# Shaping a minibinder against an ErfK/YbiS/YcfS/YnhG family protein

The target, an ErfK/YbiS/YcfS/YnhG family protein from Eubacteriales, is: MYRIEINTKKRILSLFNDNNLIKHYPVAVGKPSTPTPHGNWTITKKGLWGAQFGGHFMQLSVPWGIYGIHGTDKPWSISQAVSHGCVRMYSNDAAELYNLVPIGTPVYIY

Our starting binder, 66 residues long, is: SSLEDLDVEDFMEENMEEALKFAWKEQGLPYDPDTAVENNPLAKMSPEEQKELMKKFAAKKAAAAQ

In silico complex, binder last:
Amino acid sequence: MYRIEINTKKRILSLFNDNNLIKHYPVAVGKPSTPTPHGNWTITKKGLWGAQFGGHFMQLSVPWGIYGIHGTDKPWSISQAVSHGCVRMYSNDAAELYNLVPIGTPVYIY
Amino acid sequence: SSLEDLDVEDFMEENMEEALKFAWKEQGLPYDPDTAVENNPLAKMSPEEQKELMKKFAAKKAAAAQ
């Protein structure tokens, strides 16, 4: 069973199959004034979004807003705390993750 | 020019639900929160078309704040 952990201080997304680490991805996270929501979420929706979002968008189960894990047209923003709360990935990394993980995949953000 | 230089990624991230609702409305389609992300009309638009759409939304939002 795939699961995702996102460390917002290190700005790393880690993909696991149960307890086995598969891969680390560098990510952008929300700036301090608009933080990425900490918590235990799931991927509820997946969709193709335009090039400005690097193509692939995975919605999180955050109940108070639309937040996602997605690609970016700003690769220089990766590893920075610069978004409005979404988790940005290099677009090829987002595509890889999108194709691997099903809807319902657990996402732990800390 | 601020609207001509609009960053779609940042603007939509800041205004996500409203921006999605506007995108669906501009396509003449009803907004359904259960399918809006999966069937996002932005996926069928060029980067130029997306930017023009979001500039239109930003202008409408600014006018409503007056």

The target site combines an aromatic patch (Trp49, Phe53, Phe57) with polar and basic residues, including Lys45, Gln52, His70, Lys74, His84 and Arg88. The binder faces it with helices and a long loop. Every structure and binding change here is computed, with nothing measured at the bench. Each mutant is compared with the parent sequence, the best binder so far.

## The long loop and outlying positions

We begin with Glu14Thr and Glu38Asp. In the parent, these glutamates rest against target His84 and Lys45, respectively. The pair is predicted to impair binding sharply. Thr14 still meets His84, but Asp38 only grazes target Lys46 and Gly47, and binder Asp10 loses its backbone hydrogen bond to His84. Either edit could be responsible.

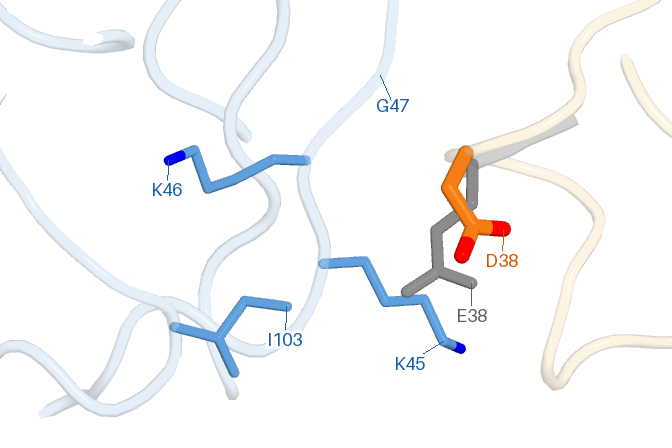
Glu38Asp near target Lys45, Lys46 and Gly47, with the old side chain gray, the new one orange and target residues blue. Dashes in these pictures mark polar contacts in a single prediction; the description keeps to bonds found in a majority of the models.

Next come Trp24Tyr, Leu53Ala and Lys60Met, at binder positions with no lasting target contact. Predicted binding is essentially unchanged. The replacements also stay clear of the target, which probably explains the tolerance, and we keep the parent.

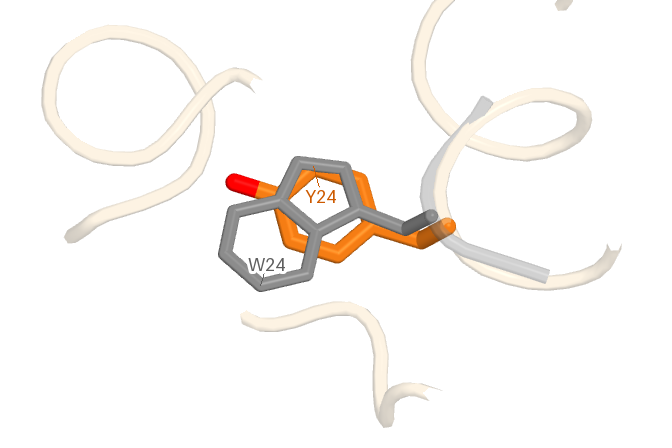
Trp24Tyr, with no target residue close enough to draw.

Now take Glu38Leu and Lys51Tyr. Binder Glu38 leans on target Lys45, while Lys51 just brushes target Gln52. This mutant is predicted to impair binding severely. Leu38 leaves Lys45, and Tyr51 finds no stable partner. Both mutants at position 38 lose the Lys45 contact, suggesting that glutamate's reach and charge matter together, though neither isolates the edit.

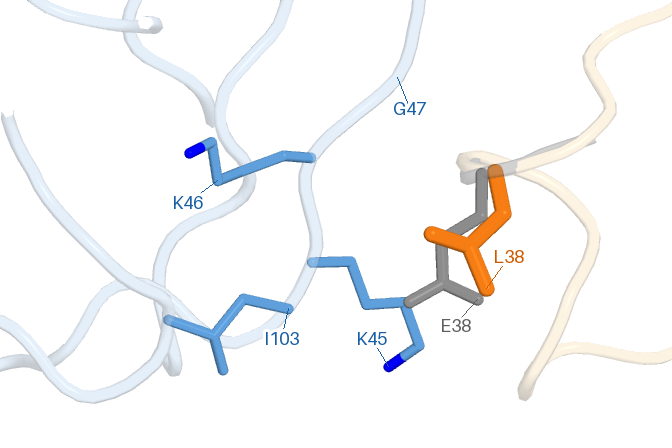
Glu38Leu near target Lys45, Lys46 and Gly47.

Phe57Leu changes a residue in the binder's third helix that makes no regular contact with the target. It is predicted to improve binding, and joins the parent sequence. Leucine makes no such contact either, so the interface offers no explanation.

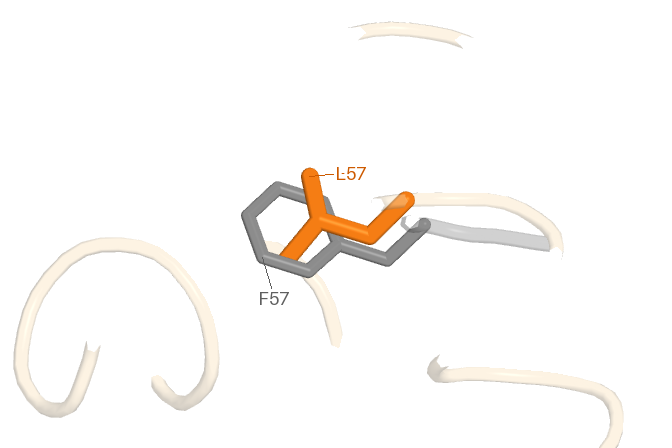
Binder edit Phe57Leu, with no target residue near enough to show.

In the loop, Asp34Glu replaces a residue with a backbone hydrogen bond to target Lys45. Predicted binding holds about level, so Asp34 stays. The longer glutamate forms a salt bridge with Lys45 instead, perhaps an even trade.

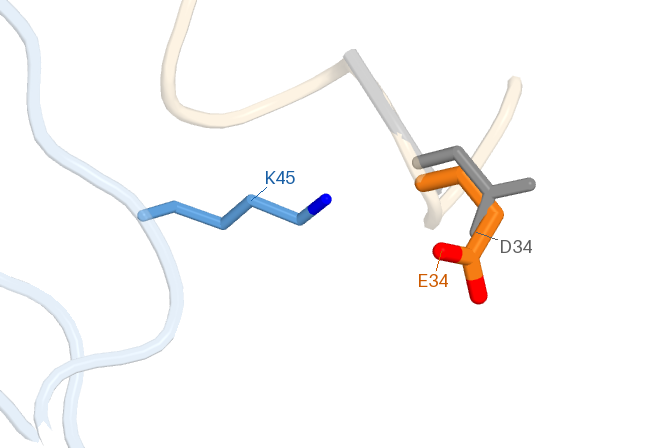
Asp34Glu beside target Lys45.

## The first two helices

Met16Tyr and Glu17Trp alter the second helix. Binder Met16 nestles against target Trp49, Phe57 and Ile66, and Glu17 also touches Ile66. Together the edits are predicted to impair binding greatly, and the binder can no longer be placed reliably. Two rigid rings may crowd a surface that flexible chains could follow.

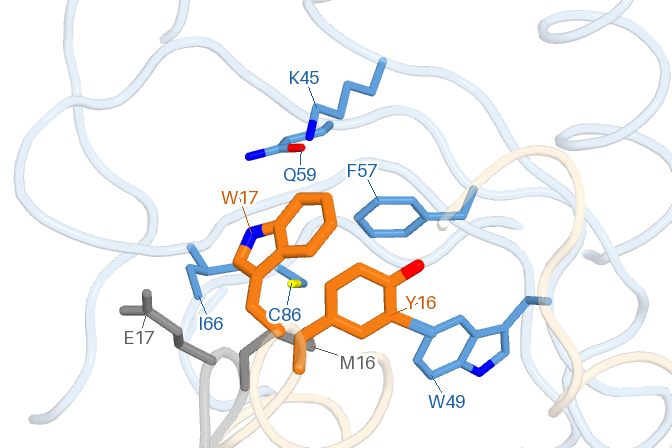
Met16Tyr and Glu17Trp among target Trp49, Phe57 and Ile66.

The next mutant combines Glu13Tyr, Glu14Asn and Glu38Asp. Binder Glu13 hydrogen-bonds to target His70 and the His84 backbone, touches Cys86 and forms a salt bridge with Arg88. Glu14 and Glu38 lie against His84 and Lys45. The combination is predicted to impair binding heavily, leaving the docking uncertain. Tyrosine cannot supply that salt bridge, but all three edits remain suspects.

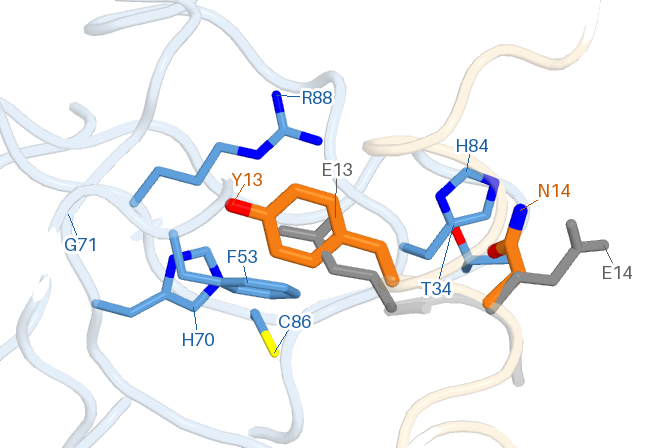
Glu13Tyr and Glu14Asn, overlaid on the parent's pose, near target His70, His84 and Arg88.

Consider Glu9Trp, Glu14Asp and Glu17Arg. Binder Glu9 touches target His70, hydrogen-bonds to Thr72 and pairs with Lys74 and Arg88, while sitting near the like-charged Asp73. Glu14 meets His84, and Glu17 meets Ile66. These edits are predicted to impair binding drastically, and no dependable arrangement emerges. Added bulk and lost negative charge plausibly suit this basic site poorly.

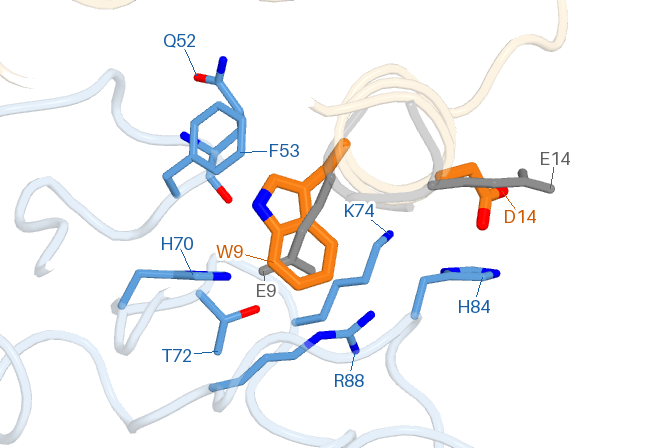
Glu9Trp and Glu14Asp near target Lys74, His84 and Arg88.

Glu9Ser with Asp34Glu edits the binder's link to target Lys74 and Arg88, and its backbone bond to Lys45. This pair is predicted to impair binding. Ser9 hydrogen-bonds to target Asp73 and Lys74, and Glu34 adds a salt bridge to Lys45 while keeping the backbone bond. However, Glu9's salt bridges vanish, as does binder Asp10's bridge to Arg88, and those losses may outweigh the gains.

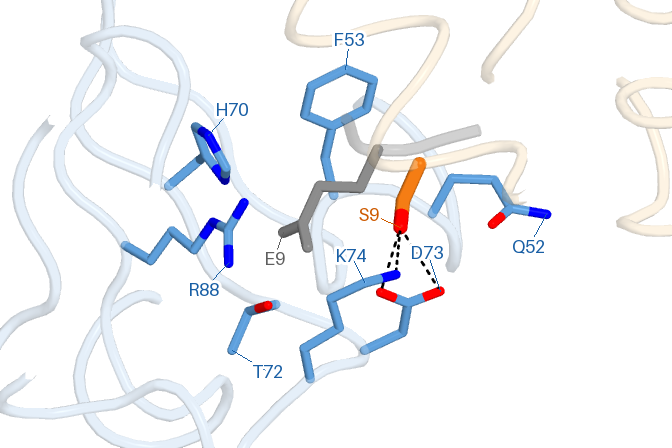
Glu9Ser near target Asp73, Lys74 and Arg88.

What about Glu9Ser alone, at that same contact with target Lys74 and Arg88? It is predicted to impair binding strongly. Serine again bonds to Asp73 and Lys74, while binder Met16 shifts from target Phe57 to Phe53. In this background, hydrogen bonds apparently cannot replace the salt bridges. The milder loss with Glu34 suggests that it cushions the change.

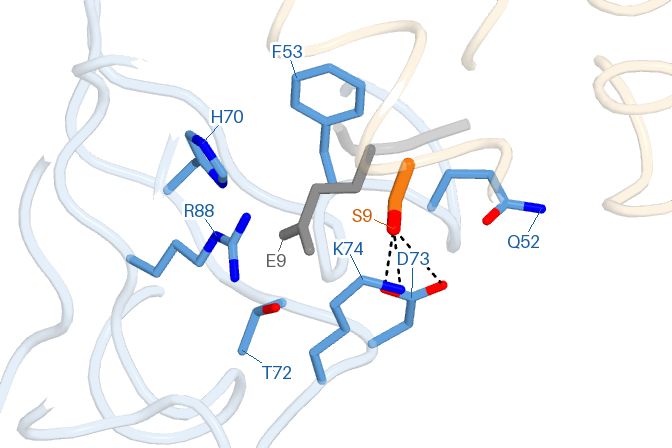
Glu9Ser near target Gln52, Asp73 and Lys74.

Now we combine Glu9Ser, Met12Val and Asp34Glu. Binder Met12 lies on target Phe53, one helical turn from Glu9 and its salt bridges, while Asp34 bonds to Lys45. The trio is predicted to improve binding, and all three edits enter the parent sequence.

Ser9 bonds to Asp73 and Lys74, and Glu34 pairs with Lys45. Val12 keeps the Phe53 contact, joined by binder Val8, Ser9 and Leu42. Only Met12Val separates this mutant from the earlier double, so valine makes the difference in this setting, probably by letting its neighbors close around the ring.

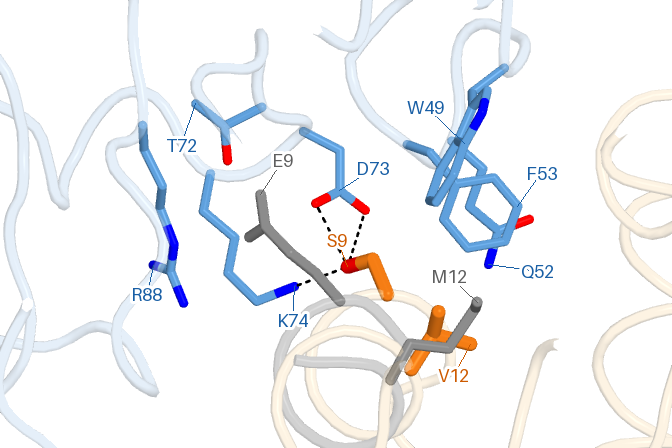
Glu9Ser and Met12Val near target Phe53, Asp73 and Lys74.

## Around target Gln52, Trp49 and His84

Trp24Phe and Pro47Arg change one binder residue away from the interface and one, in the third helix, that skims target Gln52. They are predicted to improve binding, and both are carried forward. Arg47 lies against Gln52 and hydrogen-bonds to it, which proline's side chain cannot do, and binder Val8 regains contact with Gln52. Phe24 stays off the target, making arginine the likelier contributor, although it is not tested alone.

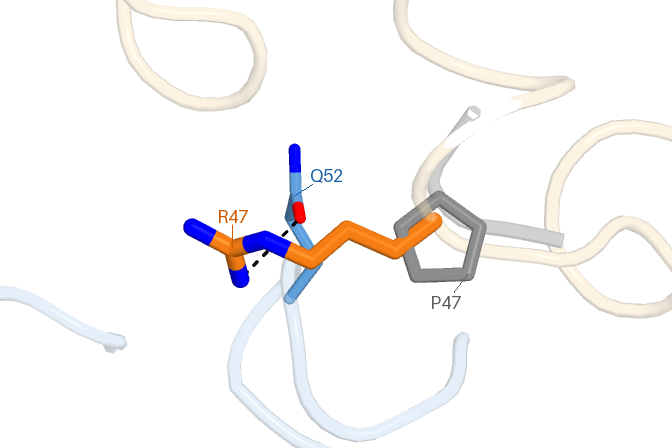
Pro47Arg beside target Gln52.

Back in the loop, we have Glu34Trp, Val37Gln and Ala43Met. Binder Glu34 pairs with target Lys45, and Ala43 touches Trp49. Val37 fits among Lys45, Trp49, Phe57 and Gln59, with a backbone hydrogen bond to Trp49. This set is predicted to impair binding substantially. Gln37 hydrogen-bonds to Trp49 and Gln59, and Met43 reaches target Leu48, but the salt bridge is gone and binder Ser9 slips off Gln52 and Phe53. The larger residues may displace the binder.

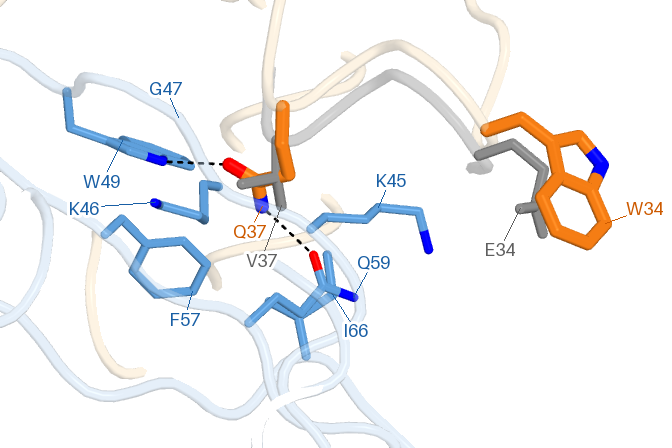
Val37Gln and Glu34Trp near target Lys45, Trp49 and Gln59.

Asp7Glu, Ser9Tyr and Val37Leu each enlarge a contact residue. Binder Asp7 pairs with target Lys74, Ser9 bonds to Asp73 and Lys74, and Val37 sits against Trp49 and Phe57. The result is predicted to impair binding profoundly, with no trustworthy placement. Crowding is plausible, but we cannot say at which position.

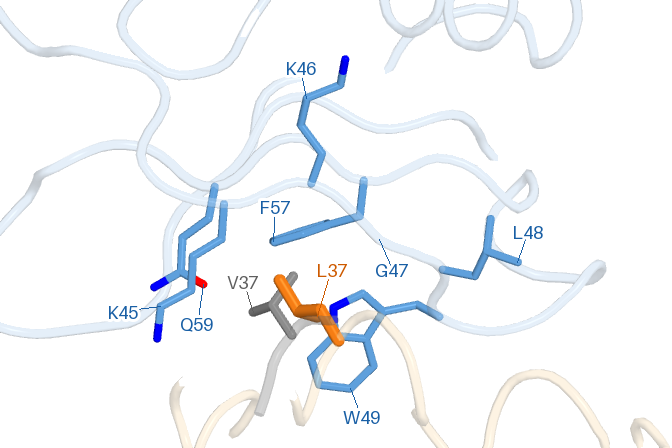
Val37Leu near target Lys45, Trp49 and Phe57.

Glu13Pro and Glu14Tyr replace the binder's link to target His70, His84 and Arg88, along with its neighbor on His84. These too are predicted to impair binding severely, and the binder's position becomes unclear. Proline removes the carboxylate and may distort the helix, though tyrosine could also contribute.

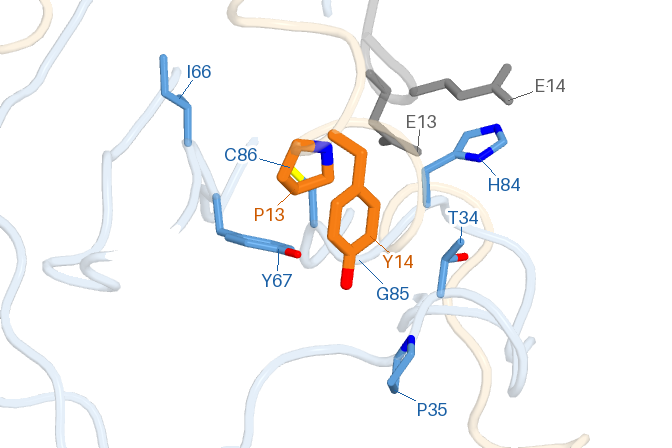
Glu13Pro and Glu14Tyr, overlaid on the parent's pose, near target His84 and Cys86.

Ala43Phe changes the small loop residue against target Trp49. It is predicted to impair binding sharply. The ring reaches target Trp49, Gly50 and Phe53, but binder Val8 and Leu42 lose Phe53, and Arg47 loses its hydrogen bond to Gln52. The added bulk seems to displace useful contacts.

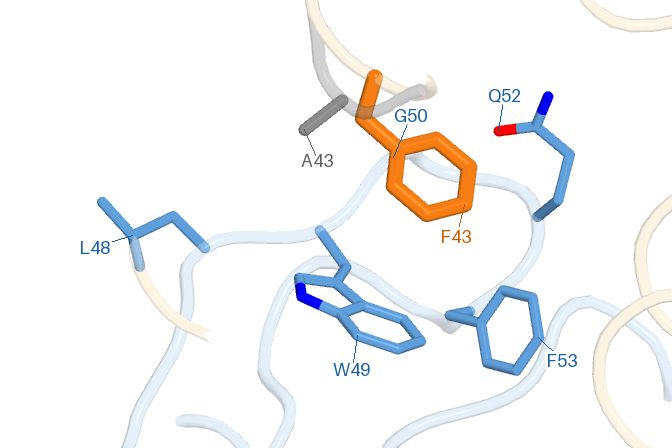
Ala43Phe among target Trp49, Gly50 and Phe53.

With Met16Phe and Gln50Glu, we edit the binder methionine on target Trp49, Phe57 and Ile66, and a third-helix glutamine on target Phe53. The pair is predicted to impair binding greatly. Glu50 gains a hydrogen bond to target Gln52, but binder Val8 and Ser9 lose that residue, and Phe16 misses target Phe57. As with tyrosine, a ring may fit position 16 poorly, though neither is tested alone.

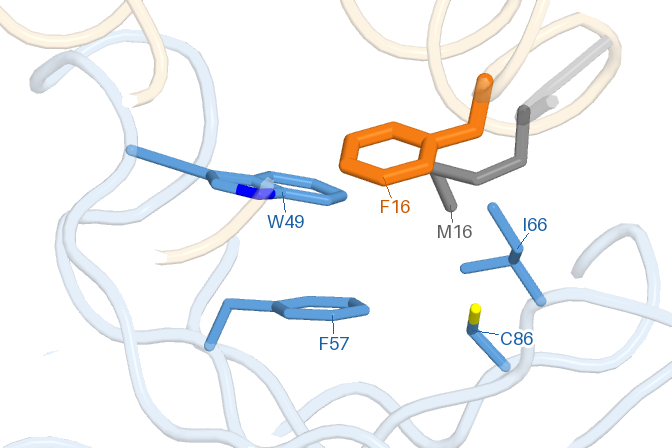
Met16Phe among target Trp49, Phe57 and Ile66.

## What the target wants

The best design carries Glu9Ser, Met12Val, Trp24Phe, Asp34Glu, Pro47Arg and Phe57Leu. It is predicted to bind far better than the start, with a confidently modelled interface.

Its sequence is: SSLEDLDVSDFVEENMEEALKFAFKEQGLPYDPETAVENNPLAKMSREEQKELMKKLAAKKAAAAQ

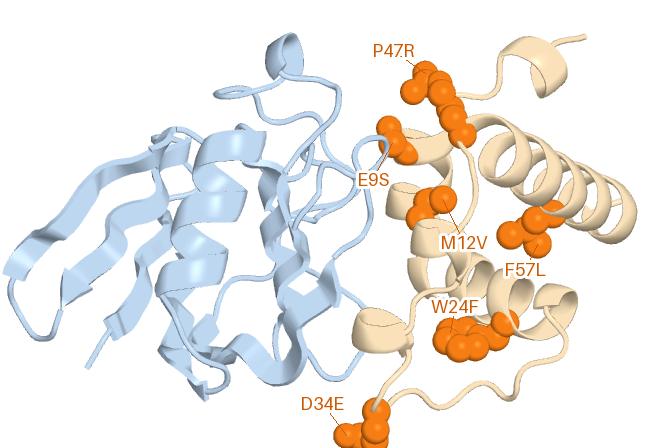
The final complex, with the target pale blue, the binder pale orange and side chains that differ from the start as orange spheres.

The predictions favor acidic binder residues facing the target's basic ones: Asp7 at Lys74, Asp10 and Glu13 at Arg88 and His84, and glutamate at 34 near Lys45. Glu14 and Glu38 seem worth retaining, though the evidence comes from combined edits.

On the aromatic patch, they favor modest aliphatic side chains: binder Val8, Val12 and Leu42 around target Phe53, and Met16, Leu20, Val37 and Ala43 around target Trp49. Binder Ser9 is favored in the company of Val12 and Glu34. A long hydrogen-bond donor at binder position 47 appears to suit target Gln52, and leucine at 57 helps for reasons the contacts do not reveal.

The predictions argue against large rings at binder positions 9, 13, 16 and 43, most directly at 43, and against proline at 13. They also discourage giving up salt bridges without better packing in return.